Side-chain replacements in a minibinder for a YraN family protein

The target was a YraN family protein from Phycisphaerae, possibly a single domain of it.

Target sequence: MKKLKQWLTALQILLFEDINSKKHSPSYRKKLIGKRGEKVAHSYLRKAGWRCIAKNVRFGKDELDILAMTPDERTLVIVEVRSTAIEHKKPEHTIDRAKRTTMLRIAKQLRGHARHHSCLLRVDLVTVCIAQKKPKIEHFRGILQLSQSRSFS

Starting minibinder: SDEEEDGGLTLEELFVILFDELEEVIKVISSMVLSPKLERLGIKWLKAAIAFAIAYKRAKRGGSKRAARRAYRVMRRAFEEFMEQARREQ

This is the structural model for those sequences.
């Protein structure tokens, strides 16, 4: 333990200026990994025949990652992208309550657009683990119930 | 570029991964009493992480990018060994 802590301290000293740099802050690291994960998810959807309409669309303080159309052109999909450098065995319900609420707000804003184009509206999750030689991608379709929650007064 | 050899990642993205691995290693160290085997694997990762950090900084100043990528792969393998053993002992 004492020897391990000495090596840990040596690494932390070596990284000290990088940790305190704007370019290596925790928030910058999450943003960089997130941008890479979005590129991977975008490529995955295109290869699967999806038409990607827009990326990083803002709705006030809320932001959706990818807005896309299914290959059959029948479903407008809000795609949330979750990226990690470390593989975690998390179920499809790893999106927290606050994020679910944000996604529902965005879906409400897009209801008129979906009707205008005679499309169904859906929310999907794409998870990307990017630290591996080949990115590990999982695609969870229809992670939120929209029609029941939106239909009432 | 060699981005395709490392899953399409840039050297900058590989360096960011070091910090994520460090956070996970600290969590393990803080959450449990380490066996001699797990402590040895932790030191192995720490040495590999130091080597990668040095190789990355040299590559930023015109040094070998290939050497930095090799050091990354050594660090990643050591990380996976440490985490696998930690899971076995939890």
């Amino acid at each position: 333990m004492k020897k391990l802590k000495q090596w840990l301290t040596a690494l932390q000293i070596l990284l000290f200026e990088d940790i305190n740099s704007k370019k290596h802050s925790p928030s910058y690291r999450k943003k960089l990994i997130g941008k890479r994960g979005e590129k991977v998810a975008h490529s995955y959807l295109r290869k699967a025949g999806w038409r990607c309409i827009a990326k990083n669309v803002r709705f006030g303080k809320d932001e959706l990652d990818i807005l896309a159309m299914t290959p059959d052109e029948r479903t407008l999909v809000i795609v949330e992208v979750r990226s990690t450098a470390i593989e975690h065995k998390k179920p499809e319900h790893t999106i927290d309550r606050a994020k679910r609420t944000t996604m529902l707000r965005i879906a409400k804003q897009l209801r008129g657009h979906a009707r205008h184009h005679s499309c169904l509206l859906r929310v999907d999750l794409v998870t990307v683990c990017i630290a591996q030689k080949k990115p590990k991608i999982e695609h969870f379709r229809g992670i939120l119930q929209l029609s029941q929650s939106r239909s009432f007064s | 570029s060699d981005e395709e050899e490392d899953g399409g990642l840039t050297l900058e993205e590989l360096f960011v991964i070091l910090f994520d691995e460090l956070e996970e290693v600290i969590k393990v160290i803080s959450s449990m009493v380490l066996s001699p085997k797990l402590e040895r694997l932790g030191i192995k990762w720490l040495k590999a992480a130091i080597a990668f950090a040095i190789a990355y900084k040299r590559a930023k100043r015109g040094g070998s990018k290939r050497a930095a990528r090799r050091a990354y792969r050594v660090m990643r393998r050591a990380f996976e060994e440490f985490m696998e053993q930690a899971r076995r002992e939890q």

All structures and binding effects here are model predictions, and experiments might show something different.

Trial 1 made the replacements E5R+E13Q in the starting design, the initial baseline, and predicted binding was essentially unchanged. In the binder's second helix, Gln13 still lay against target Leu32 but lacked the glutamate's salt bridge to Arg36. Binder Arg5, in the first helix, formed a backbone hydrogen bond with target Lys133, and new backbone bonds from binder Gly7 may also have offset the loss. The baseline was kept.

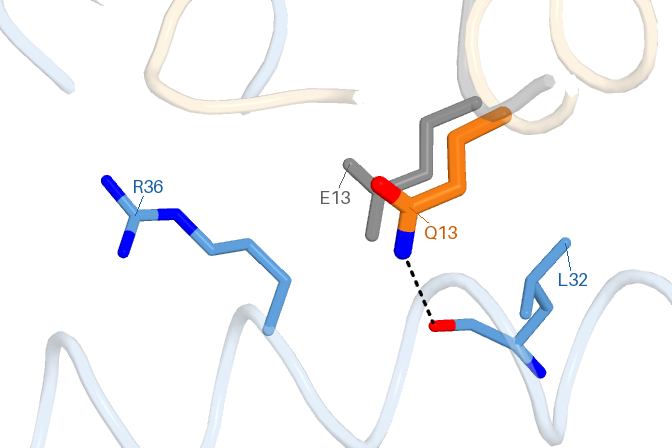
E13Q beside target Leu32 and Arg36, with the old side chain gray, the new one orange and target residues blue. Throughout, dashed lines are the polar contacts of just the one model drawn; only those that persist from model to model count as bonds in the text.

In trial 2, V16I+E39D was predicted to be tolerated. The larger Ile16 retained contact with target Arg29 and Leu32, trading Ile33 for His24 and Tyr28. In the binder's third helix, Asp39 preserved the glutamate's hydrogen bond to the backbone of target Met1 and its contact with Leu4. These conservative replacements were not adopted.

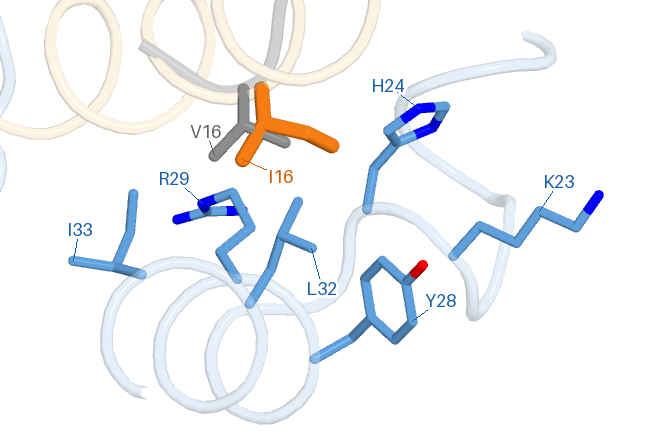
V16I among target His24, Tyr28, Arg29, Leu32 and Ile33.

Trial 3, L34Y+K57M, gave a predicted loss. Third-helix Lys57 had formed a salt bridge with target Asp18 and a hydrogen bond to the backbone of Leu14, whereas uncharged methionine only rested against Leu14. Binder Tyr34, in a loop, still touched target Met1, but binder Glu39 and Ile43 lost contact with target Leu4. Either replacement could have been responsible, and both were dropped.

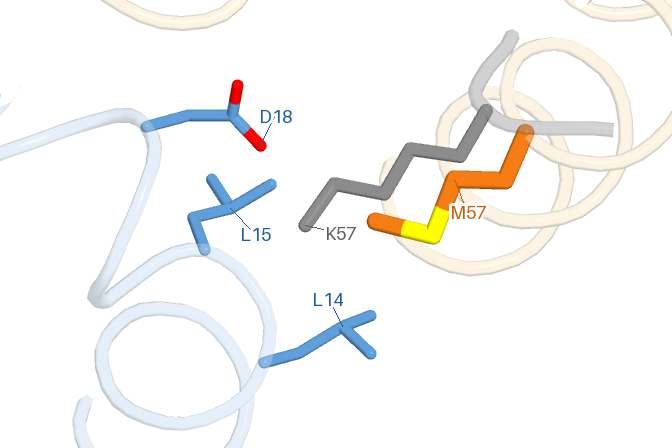
K57M near target Leu14, Leu15 and Asp18.

In trial 4, I17F+L18A was computed to be strongly unfavorable, and no reliable complex emerged. Second-helix Ile17 had fitted against target Ala85 and Ala131, while its neighbor Leu18 only grazed target Leu15. A rigid ring may have crowded the alanines, or shortening the leucine may have loosened the binder's own packing. The baseline stood.

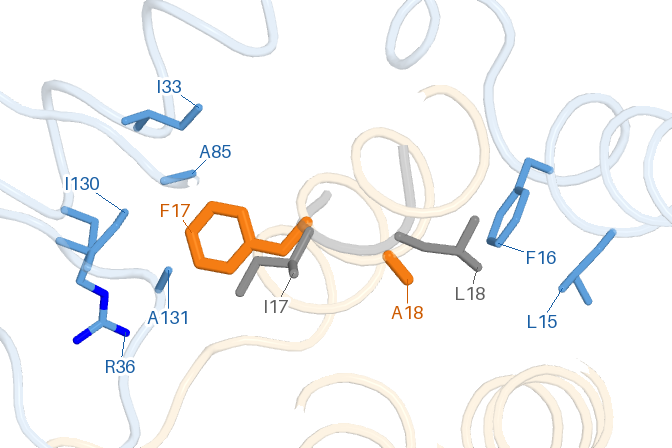
I17F+L18A with target Leu15, Ala85, Ile130 and Ala131.

The pair in trial 5, D20L+E39W, was expected to hurt binding. Binder Leu20 touched target Ile33 and Ile86 but could not reproduce the aspartate's salt bridge to Arg29. Binder Trp39 lay against target Met1, Lys3 and Leu4 without the former backbone hydrogen bond. The added nonpolar surface apparently did not repay the lost polar interactions, and neither replacement was kept.

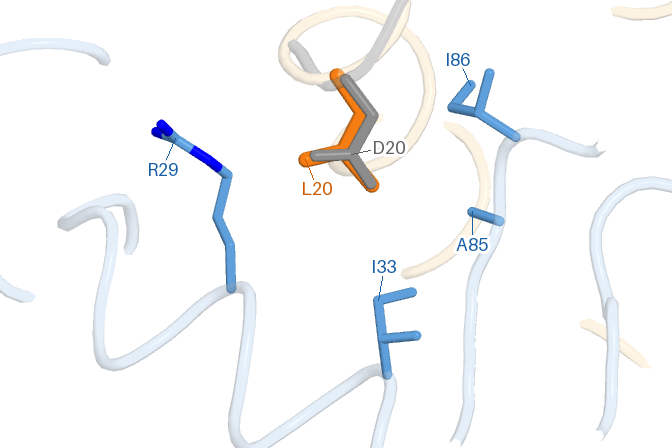
D20L with target Arg29, Ile33, Ala85 and Ile86.

Trial 6 introduced V25F, which was computed to be neutral. The second-helix valine had made no consistent contact with the target, and phenylalanine reached target Leu4. Binder Ile29 lost its own contact with that leucine, so the ring may simply have substituted for a neighbor. Valine was retained.

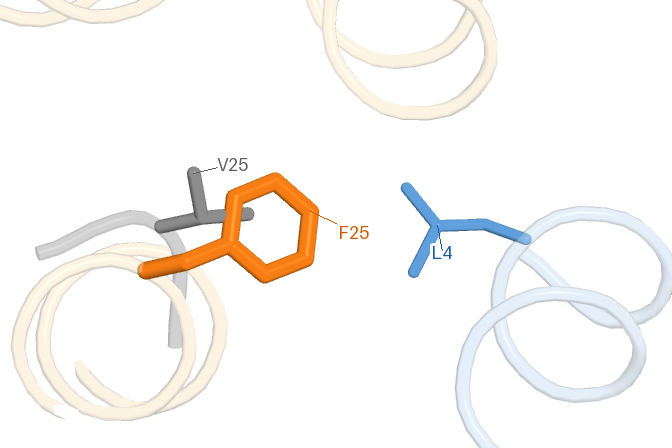
V25F beside target Leu4.

For trial 7, E39K+K47F, predicted binding was greatly reduced, with no dependable model of the complex. Lysine at binder position 39 could not accept a hydrogen bond as glutamate could, and might have been repelled by target Lys2 and Lys3. Binder Lys47 had also lain against target Trp7, so the failure could not be assigned to one site. The pair was discarded.

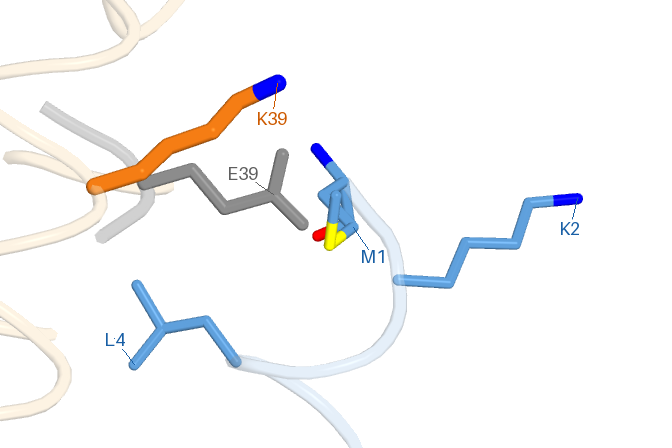
E39K near target Met1, Lys2 and Leu4.

Trial 8 tested I26V and left predicted binding about the same. The second-helix isoleucine had only brushed target Leu8 and Gln12, and the shorter valine settled against Leu8. Either branched side chain seemed adequate, and the baseline did not change.

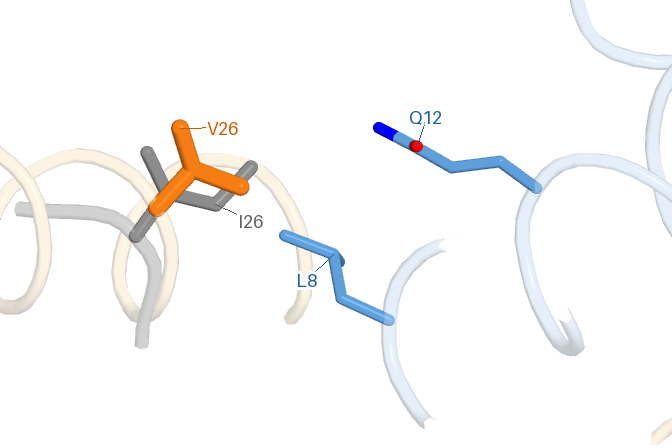
I26V with target Leu8 and Gln12.

In trial 9, D20Y was predicted to be advantageous. Binder Tyr20 gave up the salt bridge to target Arg29 but lay against that arginine, added Ile33, and kept Ala85 and Ile86. A broad aromatic ring can cover both aliphatic groups and the flank of an arginine, which plausibly suited this mixed surface. Leucine had reached less of it in trial 5. The variant became the baseline.

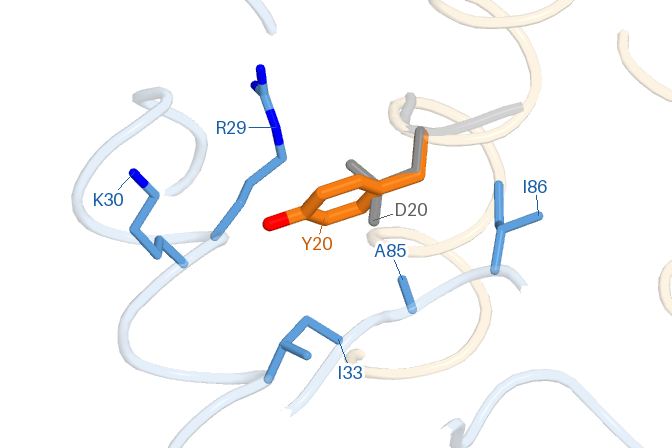
D20Y amid target Arg29, Lys30, Ile33, Ala85 and Ile86.

Trial 10, A53R, produced a large predicted loss. Third-helix Arg53 kept the alanine's contact with target Leu14 and added a salt bridge to Asp18. Elsewhere, however, binder Val16, Ile43 and Leu46 lost their respective contacts with target Leu32, Lys3 and Leu4. The long side chain may have shifted the fit between the helices, at a cost the new charge pair could not cover. Alanine stayed.

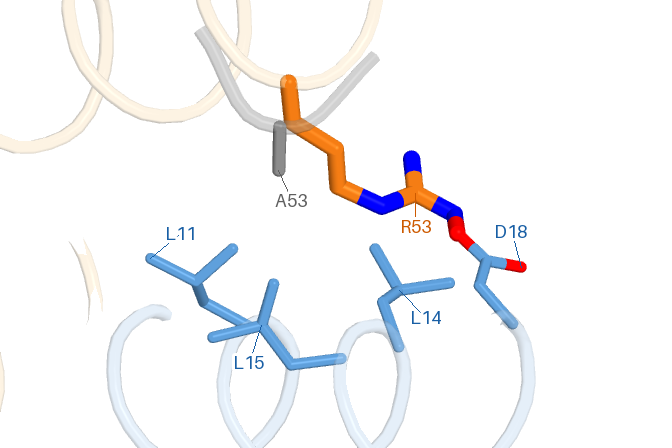
A53R with target Leu11, Leu14, Leu15 and Asp18.

With F19L+E21W in trial 11, predicted binding was improved. Both sites lay in the second helix. Binder Leu19 kept target His24 and Arg29 while releasing Leu15 and Ile19. Binder Glu21 had scarcely reached target Ile86, but tryptophan lay against Ala131 and hydrogen-bonded to the backbone of Ala85, as its ring NH allows. Binder Tyr20 also bonded to the backbone of target Lys30, and binder Glu23 formed a salt bridge with target Arg29. The replacements were not tested separately and entered the baseline together.

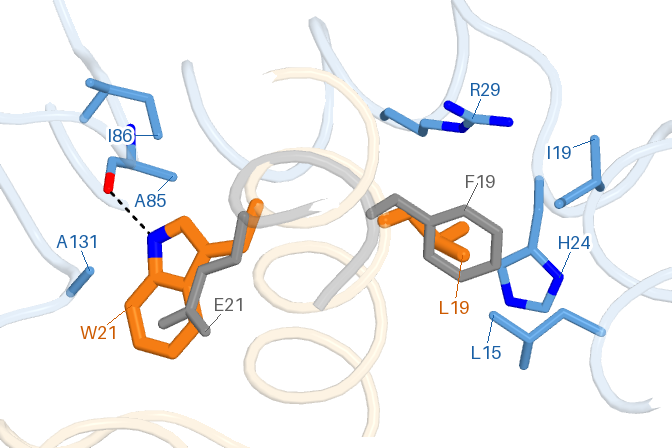
F19L+E21W with target Leu15, His24, Arg29, Ala85 and Ala131.

Trial 12 made the reversion Y20D, which was predicted to be tolerated. Binder Asp20 restored the salt bridge to target Arg29 in place of the ring's packing and its bond to Lys30. Tyrosine's earlier advantage therefore seemed to depend on context, perhaps because binder Trp21 now engaged the same region. Tyr20 remained in the baseline.

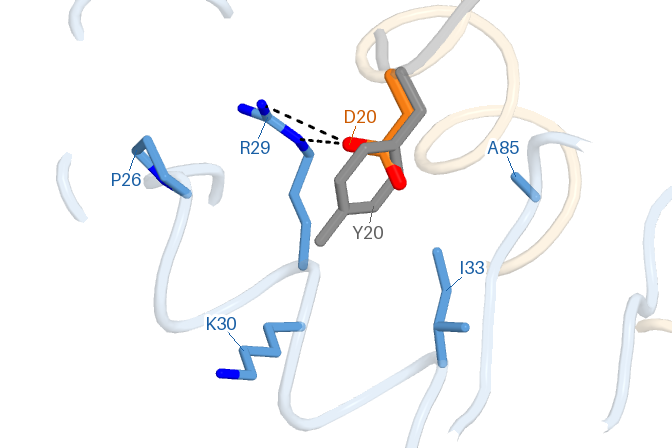
Y20D near target Arg29, Lys30, Ile33 and Ala85.

In trial 13, L14Q+F79W was computed to be favorable. Neither leucine nor glutamine at binder position 14 touched the target consistently, and Trp79, in the fourth helix, made less contact with target Ile86 than phenylalanine had. Binder Glu12 gained contact with target Tyr28, but the contacts offered no clear explanation for the result. Both replacements were carried forward.

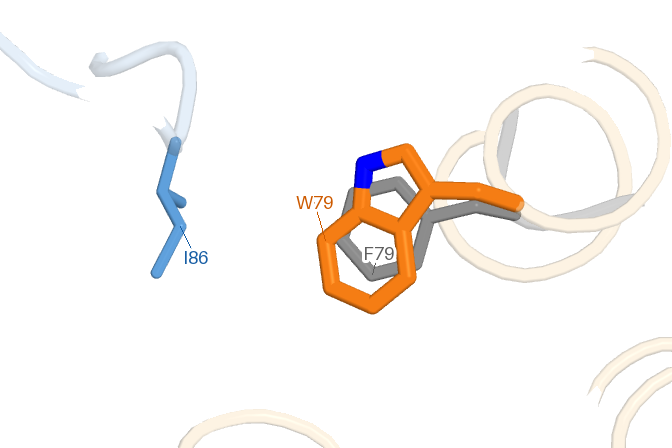
F79W beside target Ile86.

Trial 14, E5K, brought no appreciable change in predicted binding. In this baseline, binder Glu5 formed a salt bridge with target Lys133, which the new lysine hardly approached. That charge pair, near the ends of both chains, evidently contributed little. Glutamate was retained.

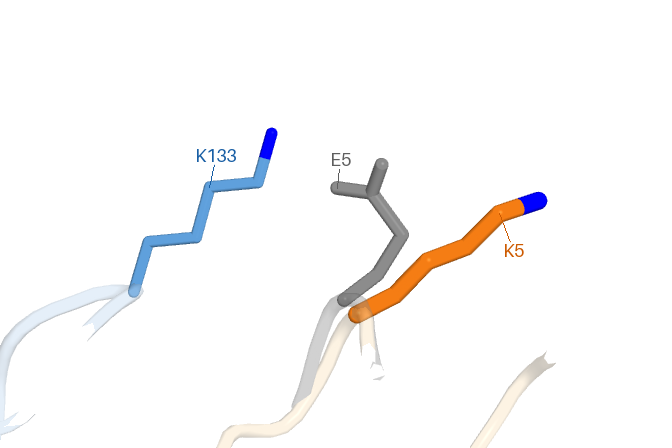
E5K near target Lys133.

The replacements in trial 15, E13Q+L19N, were predicted to be severely damaging, leaving no credible bound structure. Binder Glu13 had paired with target Arg36, and binder Leu19 had lain against target His24 and Arg29. Because Gln13 had been tolerated in trial 1, suspicion fell on asparagine, which is small, polar and poor at forming helices, although the background had since changed. The baseline was kept.

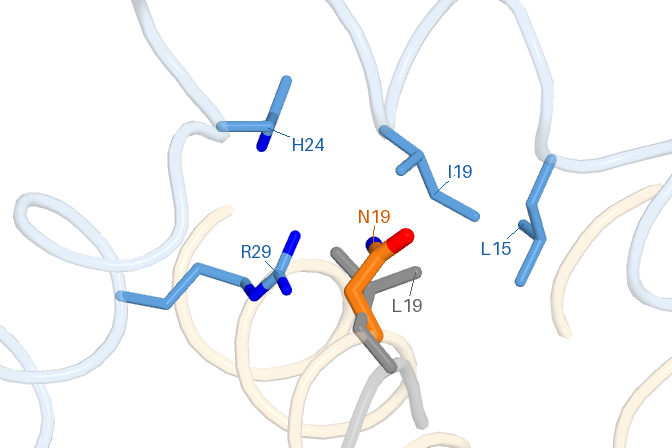
L19N with target Leu15, Ile19, His24 and Arg29.

Trial 16 combined E13R+L34V and was expected to hurt binding greatly. Binder Arg13 hydrogen-bonded to the backbone of target Leu32 but placed a positive charge against Arg36, replacing the salt bridge. Binder Gly8 also lost its backbone bond to that arginine. Repulsion was a plausible cause, though binder Val34, which still touched target Met1, may have contributed. Neither replacement was adopted.

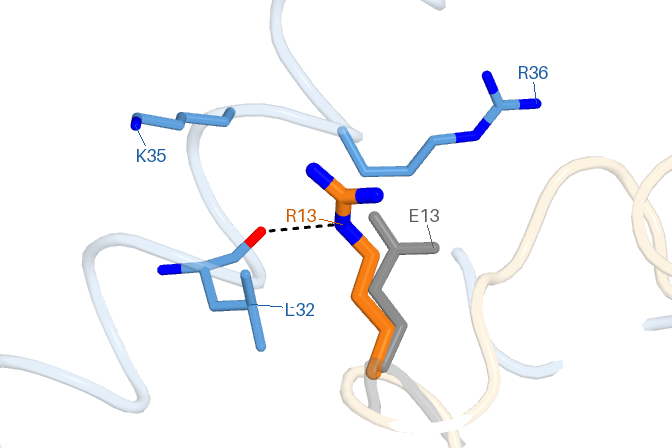
E13R with target Leu32, Lys35 and Arg36.

The best design overall came from trial 13 and carried L14Q+F19L+D20Y+E21W+F79W. Its interface was modelled with confidence, and its predicted binding was greatly improved over the start.

Final minibinder: SDEEEDGGLTLEEQFVILLYWLEEVIKVISSMVLSPKLERLGIKWLKAAIAFAIAYKRAKRGGSKRAARRAYRVMRRAWEEFMEQARREQ

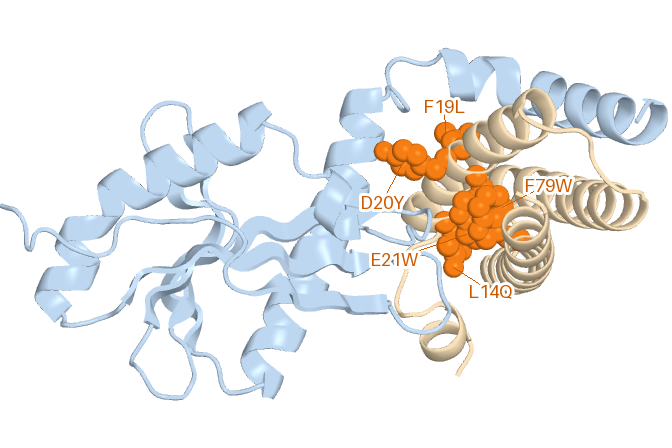
The final complex, with the target pale blue, the binder pale orange and side chains that differ from the start as orange spheres.

Taken together, the predictions favored a binder that covered two regions of the target. Along the target's N-terminal helix, nonpolar binder residues Ile43, Trp45, Leu46, Ala49 and Ile50 covered Leu4, Trp7, Leu8 and Leu11. An acidic residue at binder position 39 and lysine at 57 anchored the ends, at target Met1 and Asp18, with a small alanine at 53. In the other region, the binder's second helix met target His24, Arg29, Leu32, Ile33, Ala85 and Ala131. Here the favored designs had a branched aliphatic residue at 16, isoleucine at 17, a hydrophobic residue at 19 and tryptophan at 21. Position 20 took tyrosine or, in the later background, aspartate, and position 13 took glutamate or, in the starting background, glutamine opposite target Arg36.

The clearest replacement to avoid was arginine at binder position 53. The predictions also argued against positive charge at 13 or 39, asparagine at 19, phenylalanine at 17 and methionine at 57, although each was seen only alongside another replacement.